# Side-chain requirements for a nanobody against a 2Fe-2S ferredoxin

The starting design is a 118-residue nanobody (VHH) modelled against a 2Fe-2S ferredoxin from Pseudomonadota. Every structure and outcome here is computed, and none comes from measurement. Residues are numbered sequentially along each chain, not by an antibody scheme.

Target sequence: MPTITFITAEGKEHAVTAEIGRSVMEIALEKSIPGVVAECNGSAACATCHCYFDPAFVEAIGPIGEHESDMLDFTASPRRPESRLSCQIRVADALHGMTVRIPAVQ

Starting design: QVQLVESGGGLVQAGGSLRLSCAASRSLAIFDLVGWYRQAPGKQRELVADIDDDGDTMYADSVKGRFTIARDNAKNTAYLQMNSLKPEDTAVYYCNAVRYGEYPKALWGQGTQVTVSS

Modelled complex:
């Protein structure tokens, strides 16, 4: 199973093993990672699962959809090029070693 | 096709400084993020710093206050100024340029060795 490392707003690292096929949001909630909120349970109808994803994995993560991109304009934390909704990113072998930074506010 | 070439690595004593350069063979301006990663022996490659096309920067906590990233699109070059170097900064440093959007792309340099002796 791939390893994903969550970095909290305080800088604490949480390396977890992640089941392939689960969303990054689901893994963070299952592992009780501080700062991950999922008010709309991953429907991408809200922006509460925003995270900053390691740019090195941009090809493995793939392109952002138009609806997700529209939702990222409403995040409580600043949108950056590496911003994605964690509910939209599925764990795969190609994501092994990826770090995910959790914003200070959702 | 854009190629990235790092330079400026070497051996330096703890407390010293180095400036890394990353020269792009063509326009660097087409990339949304330019940054530096490092990999020490036996460790995973980690993001050190990046800078977007608006000049907004991100730094790993371990280098904040000591390292400064800069991007000069007119010269197609990115820089990493490394001050107050510590032995734990010893690694191969890689330049990286990333474009998002419909055709996401990540490009890498070959790496340059930085060795900090105590």
């Amino acid at each position: 199973m791939p390893t994903i490392t969550f970095i909290t707003a305080e800088g604490k690292e949480h390396a977890v093993t992640a089941e392939i096929g689960r969303s990054v949001m689901e893994i963070a909630l299952e592992k009780s990672i501080p700062g991950v909120v999922a008010e709309c349970n991953g429907s991408a109808a809200c922006a509460t699962c925003h995270c900053y994803f390691d740019p090195a994995f941009v090809e493995a993560i793939g392109p952002i959809g138009e609806h997700e991109s529209d939702m990222l304009d409403f995040t409580a934390s600043p949108r950056r090029p590496e911003s994605r909704l964690s509910c939209q990113i599925r764990v795969a072998d190609a994501l092994h070693g990826m770090t995910v930074r959790i914003p200070a506010v959702q | 096709q854009v190629q990235l070439v790092e330079s400026g690595g070497g051996l330096v004593q703890a407390g010293g400084s180095l400036r890394l350069s990353c020269a792009a063979s063509r326009s660097l301006a087409i990339f949304d993020l330019v940054g530096w990663y490092r990999q020490a022996p036996g460790k995973q490659r980690e993001l050190v710093a990046d800078i977007d096309d608006d000049g907004d920067t991100m730094y790993a906590d371990s280098v904040k206050g000591r390292f400064t990233i800069a991007r000069d699109n007119a010269k197609n070059t990115a820089y990493l100024q490394m001050n107050s170097l510590k032995p734990e900064d010893t690694a191969v440093y890689y330049c990286n340029a990333v474009r998002y959007g419909e055709y996401p792309k990540a490009l890498w340099g070959q790496g340059t060795q930085v060795t900090v002796s105590s």

The binder sits across the target's 54–59 stretch and 80–82 loop. In CDR1, Asp32 and Leu33 lie against target Pro81, with Leu33 also reaching Pro55. In CDR2, Asp50 and Asp56 form salt bridges with target Arg80, Asp50 lies near the like-charged target Glu82, and Met58 rests on target Arg101. CDR3 gathers Val98, Tyr100 and Pro104 around target Val58, while the backbone of Ala106 hydrogen-bonds to target Glu59. From the framework, Tyr37 and Trp108 cover target Ala56, and Tyr37 hydrogen-bonds to its backbone and to target Asp54.

Each design is made from, and compared with, the best so far, called the working design. All mutations are in the binder.

## 1. Positions 104 and 106

Mutating proline 104 to serine and alanine 106 to tyrosine seems to hurt predicted binding badly. Pro104 originally lies against target Val58, Gly62 and Pro63, and Ala106 bonds to target Glu59, but the variant cannot be placed reliably. A loosened CDR3 or crowding by the tyrosine could be responsible.

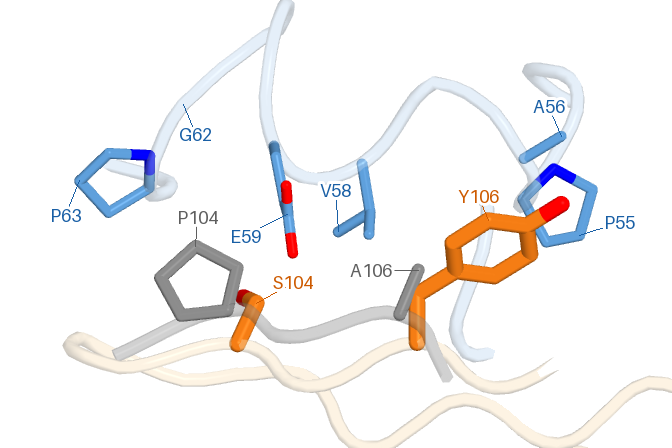
Proline 104 to serine and alanine 106 to tyrosine near target Val58, Glu59 and Pro63, with old side chains gray, new ones orange and target residues blue. Dashes in these pictures mark polar contacts in a single prediction; the text follows the consensus of the predictions, so the two can differ.

## 2. Positions 98 and 102

For valine 98 to alanine with glutamate 102 to glutamine, the prediction is that binding deteriorates sharply. No dependable pose emerges. Val98 covers target Pro55 and Val58, whereas Glu102 only grazes target Pro63, so lost hydrophobic packing is a plausible, untested cause.

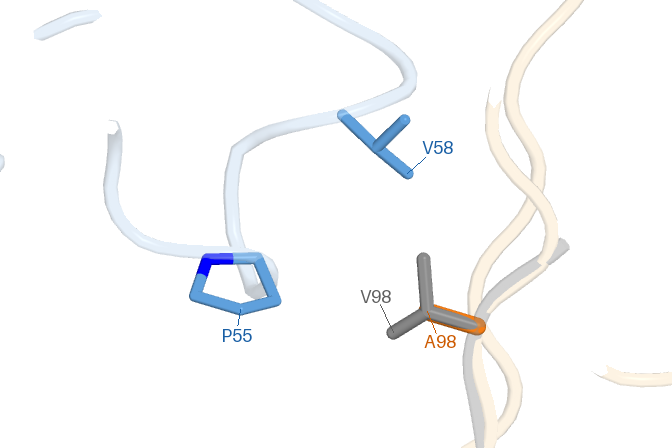
Valine 98 to alanine beside target Pro55 and Val58, with the variant overlaid on the earlier pose.

## 3. Positions 33 and 99

With leucine 33 to phenylalanine and arginine 99 to tyrosine installed, the binder is expected to prove far inferior. Leu33 fits against target Pro55 and Pro81, and Arg99 scarcely meets target Val58. Either new ring may be too bulky, but the variant's placement is too uncertain to tell.

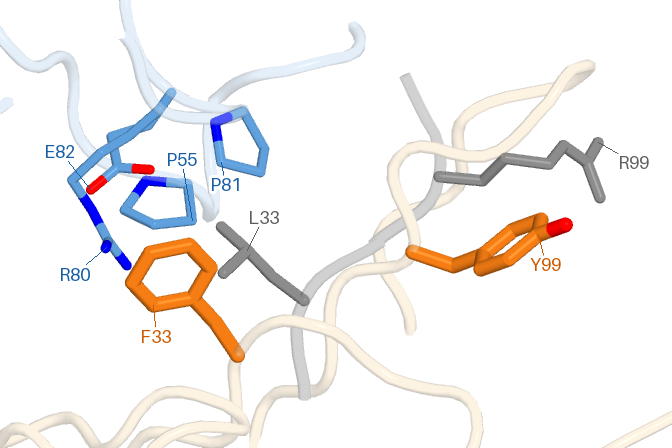
Leucine 33 to phenylalanine and arginine 99 to tyrosine, with target Pro55 and Pro81.

## 4. Position 101

Glycine 101 to alanine appears to impair predicted binding severely. The glycine only brushes target Pro63, yet the variant has no reliable pose. Contacts do not explain this; CDR3 may need a backbone conformation that glycine adopts more readily.

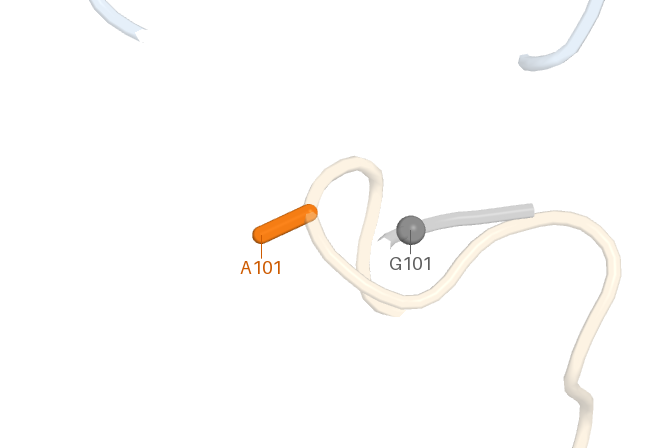
Glycine 101 to alanine, with no target residue near enough to draw.

## 5. Positions 50 and 52

Mutating aspartate 50 to tyrosine and aspartate 52 to tyrosine seems to help predicted binding. Tyr50 gives up the salt bridge to target Arg80 and settles on target Pro55. Position 52, formerly at the fringe of the site, now lies against target Pro81 and Glu82 and hydrogen-bonds to the latter.

Binder Asp56 also loses its bridge to target Arg80, so aromatic packing and the removal of negative charge near target Glu82 apparently outweigh the lost ion pairs. Both tyrosines enter the working design.

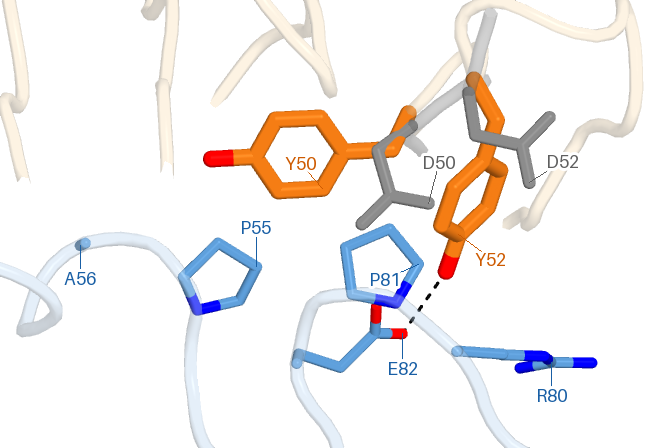
Aspartate 50 to tyrosine and aspartate 52 to tyrosine, with target Pro55, Arg80, Pro81 and Glu82.

## 6. Positions 33 and 98

After leucine 33 to valine and valine 98 to proline, computed binding deteriorates greatly. Val33 keeps target Pro55 but no longer reaches Pro81, while Pro98 retains the valine's partners. Binder Ala106 loses its bond to target Glu59, and binder Pro104 leaves target Gly62, suggesting that CDR3 shifts. New polar contacts from CDR2 to target Arg80, Glu82 and Arg101 evidently do not compensate.

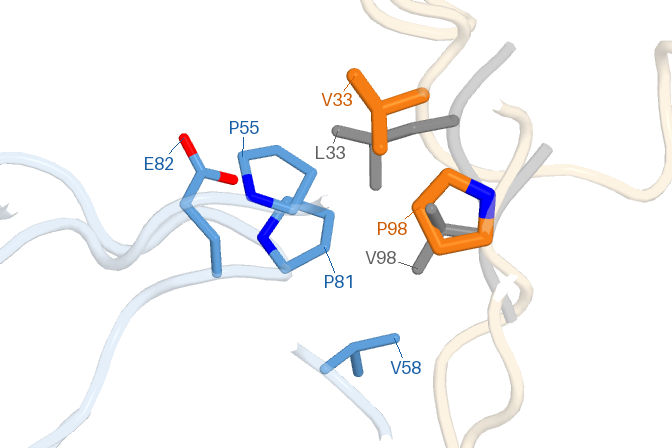
Leucine 33 to valine and valine 98 to proline, with target Pro55, Val58 and Pro81.

## 7. Positions 32 and 100

With aspartate 32 to glutamate and tyrosine 100 to aspartate, the design is predicted to be a much poorer binder. Glu32 still meets target Pro81, but Asp100 hardly touches it and abandons target Val58 and Glu82. Replacing a broad ring with a short acid probably costs more than is regained by binder Asp56 pairing again with target Arg80.

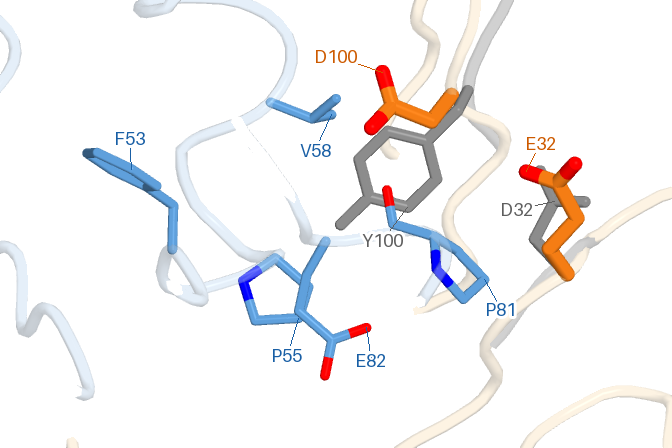
Aspartate 32 to glutamate and tyrosine 100 to aspartate, with target Val58, Pro81 and Glu82.

## 8. Positions 34 and 58

Valine 34 to isoleucine with methionine 58 to phenylalanine appears to improve modelled binding. Position 34 has no lasting target contact in either form. Phe58 keeps target Arg101 and adds target Ile7, a pairing suited to a flat, hydrophobic ring. Binder Leu33 moves from target Pro81 to Glu82, and binder Gln44 and Tyr50 gain hydrogen bonds to target His96 and Glu82, respectively. Both mutations are carried forward, their separate contributions unknown.

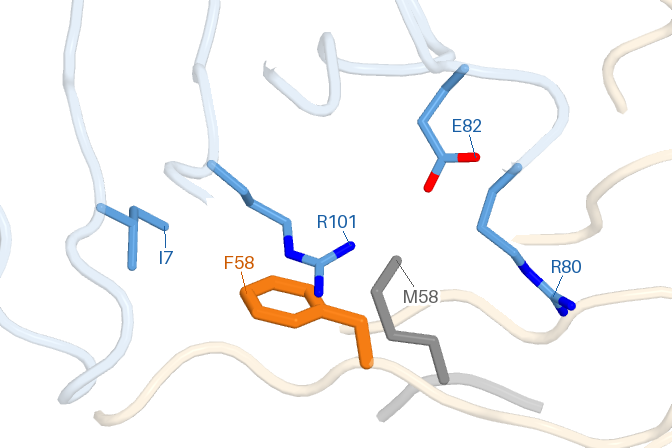
Methionine 58 to phenylalanine, with target Ile7 and Arg101.

## 9. Positions 50 and 106

Tyrosine 50 to aspartate with alanine 106 to serine seems to hurt computed binding greatly. Tyr50 by now rests on target Pro55 and Glu82 and hydrogen-bonds to Glu82 and Arg101; the aspartate merely grazes Pro55. Ser106 bonds to the backbone of target Ala56 instead of to Glu59, and binder Tyr37 loses its own bond to that backbone. CDR1 contacts also fall away, suggesting a wider disturbance.

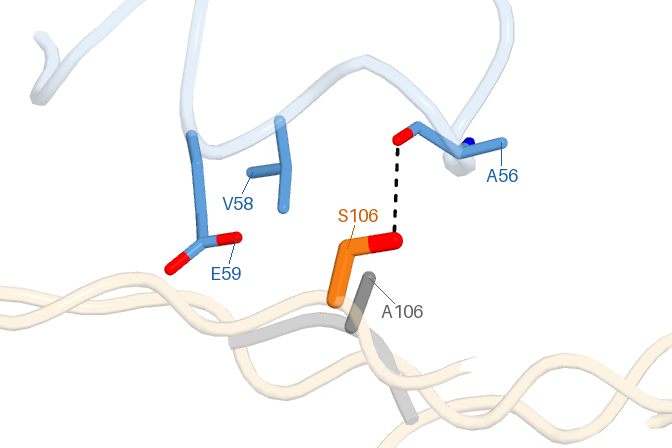
Alanine 106 to serine, with target Ala56, Val58 and Glu59.

## 10. Positions 54 and 58

The result for aspartate 54 to glutamate and phenylalanine 58 to glutamine is a steep decline in predicted binding. Binder Asp54 pairs with target Arg80 in the working design, but the longer glutamate finds no steady partner despite having the same charge. Gln58 leaves target Ile7 and Arg101 and only skims Arg80. Either loss could matter.

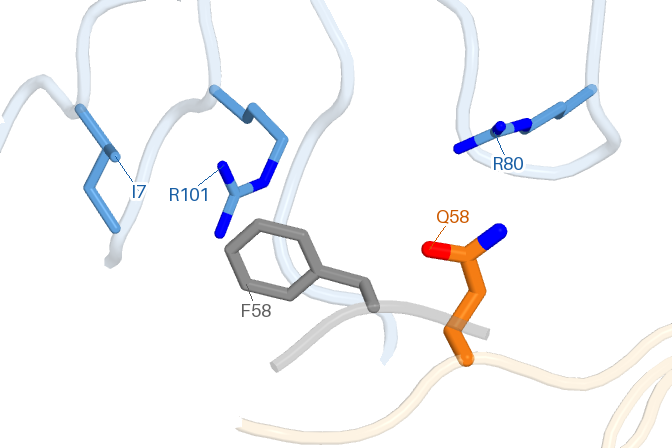
Phenylalanine 58 to glutamine, with target Ile7, Arg80 and Arg101.

## 11. Positions 50 and 106 revisited

With tyrosine 50 to glutamine and alanine 106 to lysine, the binder is expected to be far weaker. Lysine might seem to complement target Glu59, but Ala106 makes that contact through its backbone. The variant also lacks the ring that packs on target Pro55 and Glu82, and it yields no trustworthy pose.

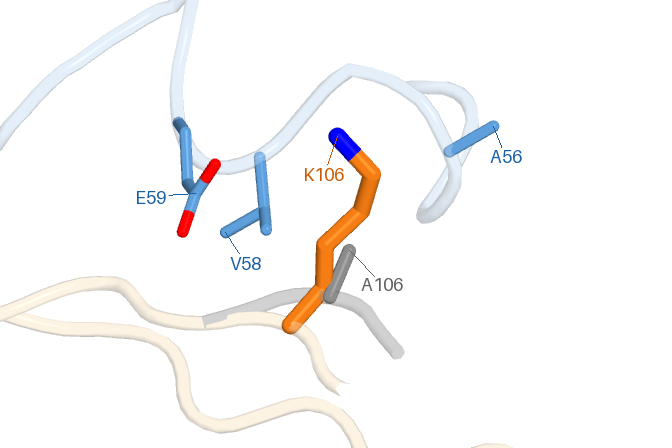
Alanine 106 to lysine, with target Ala56, Val58 and Glu59.

## 12. Positions 50 and 100

Tyrosine 50 to glutamine with tyrosine 100 to arginine appears to impair predicted binding heavily. The original rings both meet target Glu82 and between them cover target Pro55, Val58 and Pro81. The variant's pose is unresolved; flexible polar side chains presumably replace that surface poorly.

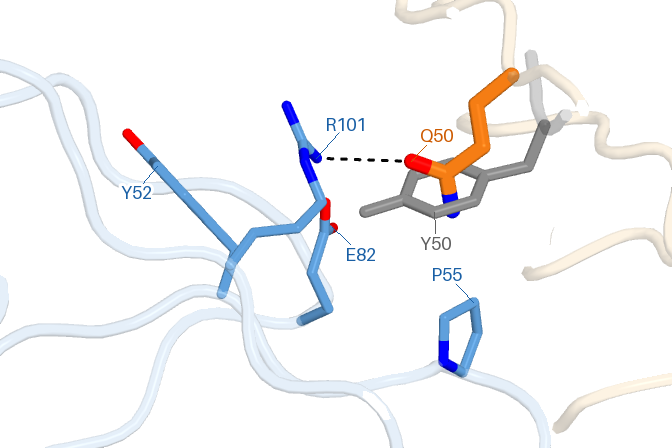
Tyrosine 50 to glutamine, with target Pro55, Glu82 and Arg101.

## 13. Positions 50 and 58

Reverting tyrosine 50 to aspartate and phenylalanine 58 to methionine seems to hurt modelled binding severely. Asp50 retains only a faint touch on target Pro55, and Met58 holds target Arg101 but not Ile7. Binder Tyr52 also loses a hydrogen bond to target Arg101, which suggests that the CDR2 rings support one another.

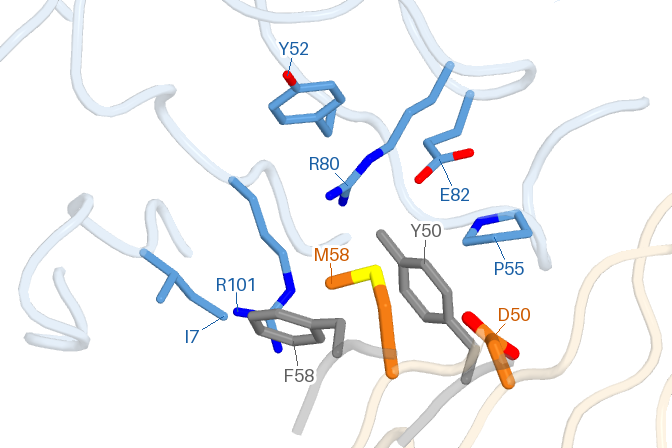
Tyrosine 50 to aspartate and phenylalanine 58 to methionine, with target Ile7, Pro55, Glu82 and Arg101.

## 14. Position 100

For tyrosine 100 to tryptophan, predicted binding deteriorates sharply. The larger ring keeps target Val58, Pro81 and Glu82 and extends to Phe53, Asp54, Pro55 and Ile61. However, binder Leu33 and Tyr50 stop packing against target Glu82. The tryptophan may wedge its neighbours away, so a broader footprint need not mean a better fit.

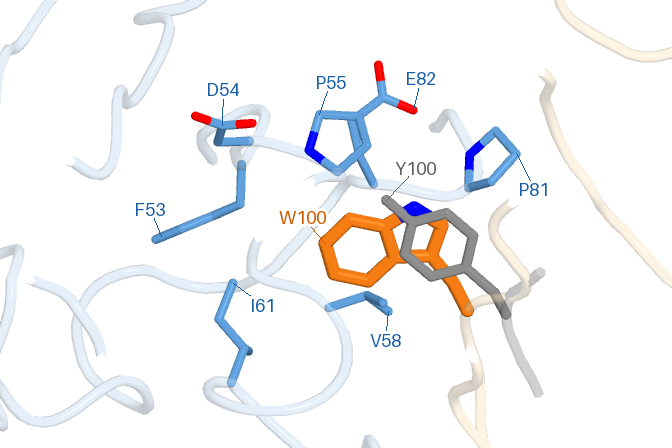
Tyrosine 100 to tryptophan, with target Phe53, Pro55, Val58, Ile61, Pro81 and Glu82.

## 15. Positions 32 and 50

With aspartate 32 to arginine and tyrosine 50 to arginine installed, the binder is computed to be far inferior. Arg32 stays on target Pro81. Arg50 keeps target Pro55 and forms a salt bridge with Glu82, but loses the tyrosine's bond to target Arg101, whose charge it may repel. The hydrogen bonds from binder Tyr37 to target Ala56 and from binder Gln44 to target His96 also disappear.

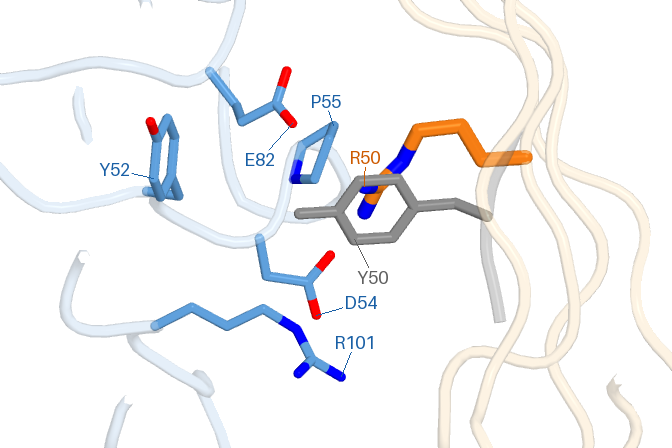
Tyrosine 50 to arginine, with target Pro55, Glu82 and Arg101.

## 16. Position 33

Leucine 33 to isoleucine appears to improve predicted binding. Both isomers lie against target Pro55 and Glu82, and the only added contact is between binder Asn96 and target Ala56. The contacts say little about why, although isoleucine may fill the same space more snugly. Ile33 joins the working design.

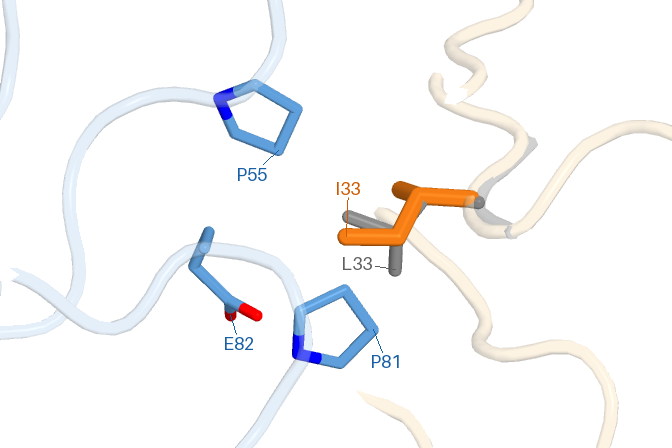
Leucine 33 to isoleucine, with target Pro55, Pro81 and Glu82.

## 17. Positions 54 and 56

Aspartate 54 to tyrosine with aspartate 56 to serine seems to hurt predicted binding greatly. Binder Asp54 forms a salt bridge with target Arg80, which Asp56 only brushes. Removing both acids may leave that arginine without a partner, but there is no reliable pose to confirm this.

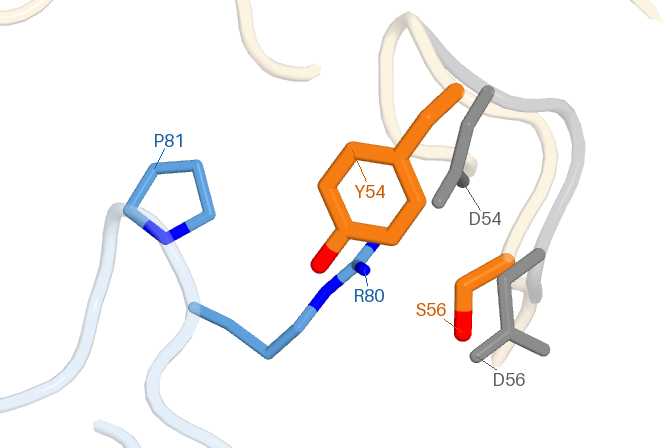
Aspartate 54 to tyrosine and aspartate 56 to serine near target Arg80 and Pro81, with the variant overlaid on the earlier pose.

## 18. Position 50

With tyrosine 50 to lysine, modelled binding deteriorates. Lys50 forms a salt bridge with target Glu82 but surrenders the packing on target Pro55 and Arg101 and the hydrogen bond to the latter. Binder Ile33 leaves target Glu82, and binder Gln44 leaves target His96. This isolated mutation suggests that an ion pair cannot replace the tyrosine's combination of ring and hydroxyl.

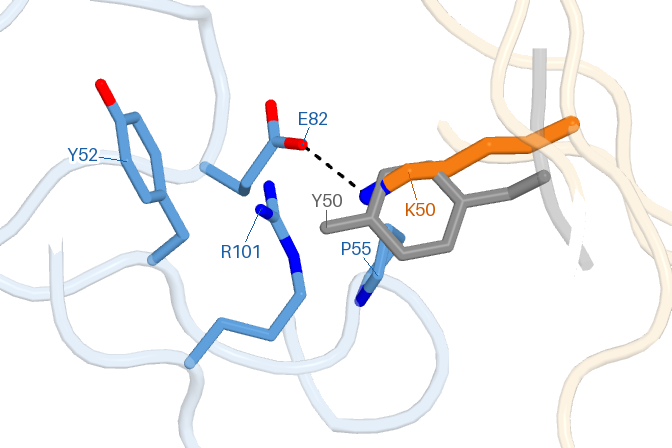
Tyrosine 50 to lysine, with target Pro55, Glu82 and Arg101.

## The final design and what the target requires

The best overall is design 16, which differs from the start at Ile33, Ile34, Tyr50, Tyr52 and Phe58. It is predicted to bind far better than the starting design, and its interface is modelled with confidence.

Final design: QVQLVESGGGLVQAGGSLRLSCAASRSLAIFDIIGWYRQAPGKQRELVAYIYDDGDTFYADSVKGRFTIARDNAKNTAYLQMNSLKPEDTAVYYCNAVRYGEYPKALWGQGTQVTVSS

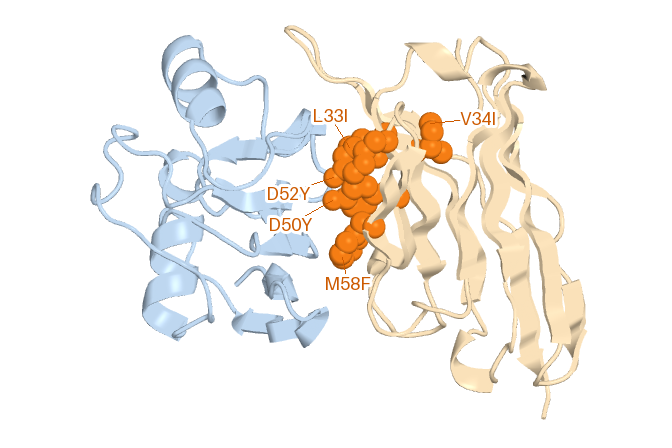
The final complex, with the target pale blue, the binder pale orange and the side chains that differ from the start as orange spheres.

The predictions favor an aromatic CDR2. Tyrosines at binder positions 50 and 52 pack across target Pro55 and the 80–82 loop while hydrogen-bonding to target Glu82 and Arg101, and phenylalanine at 58 covers target Ile7 and Arg101. A short acid at binder position 54 pairs with target Arg80.

Around target Pro55 and Val58, the models favor closely fitted side chains: isoleucine at binder position 33, valine at 98 and tyrosine at 100. They also favor retaining binder Gly101, Pro104 and Ala106, whose backbone bonds to target Glu59. The framework completes the interface, notably with Tyr37 and Trp108 on target Ala56 and Gln44 on target His96.

The clearest changes to avoid, because they are tested alone, are lysine at binder position 50, tryptophan at 100 and alanine at 101. Paired mutations also argue, less directly, against aspartate, glutamine or arginine at 50, charged residues at 100, glutamine at 58 and larger side chains at 106.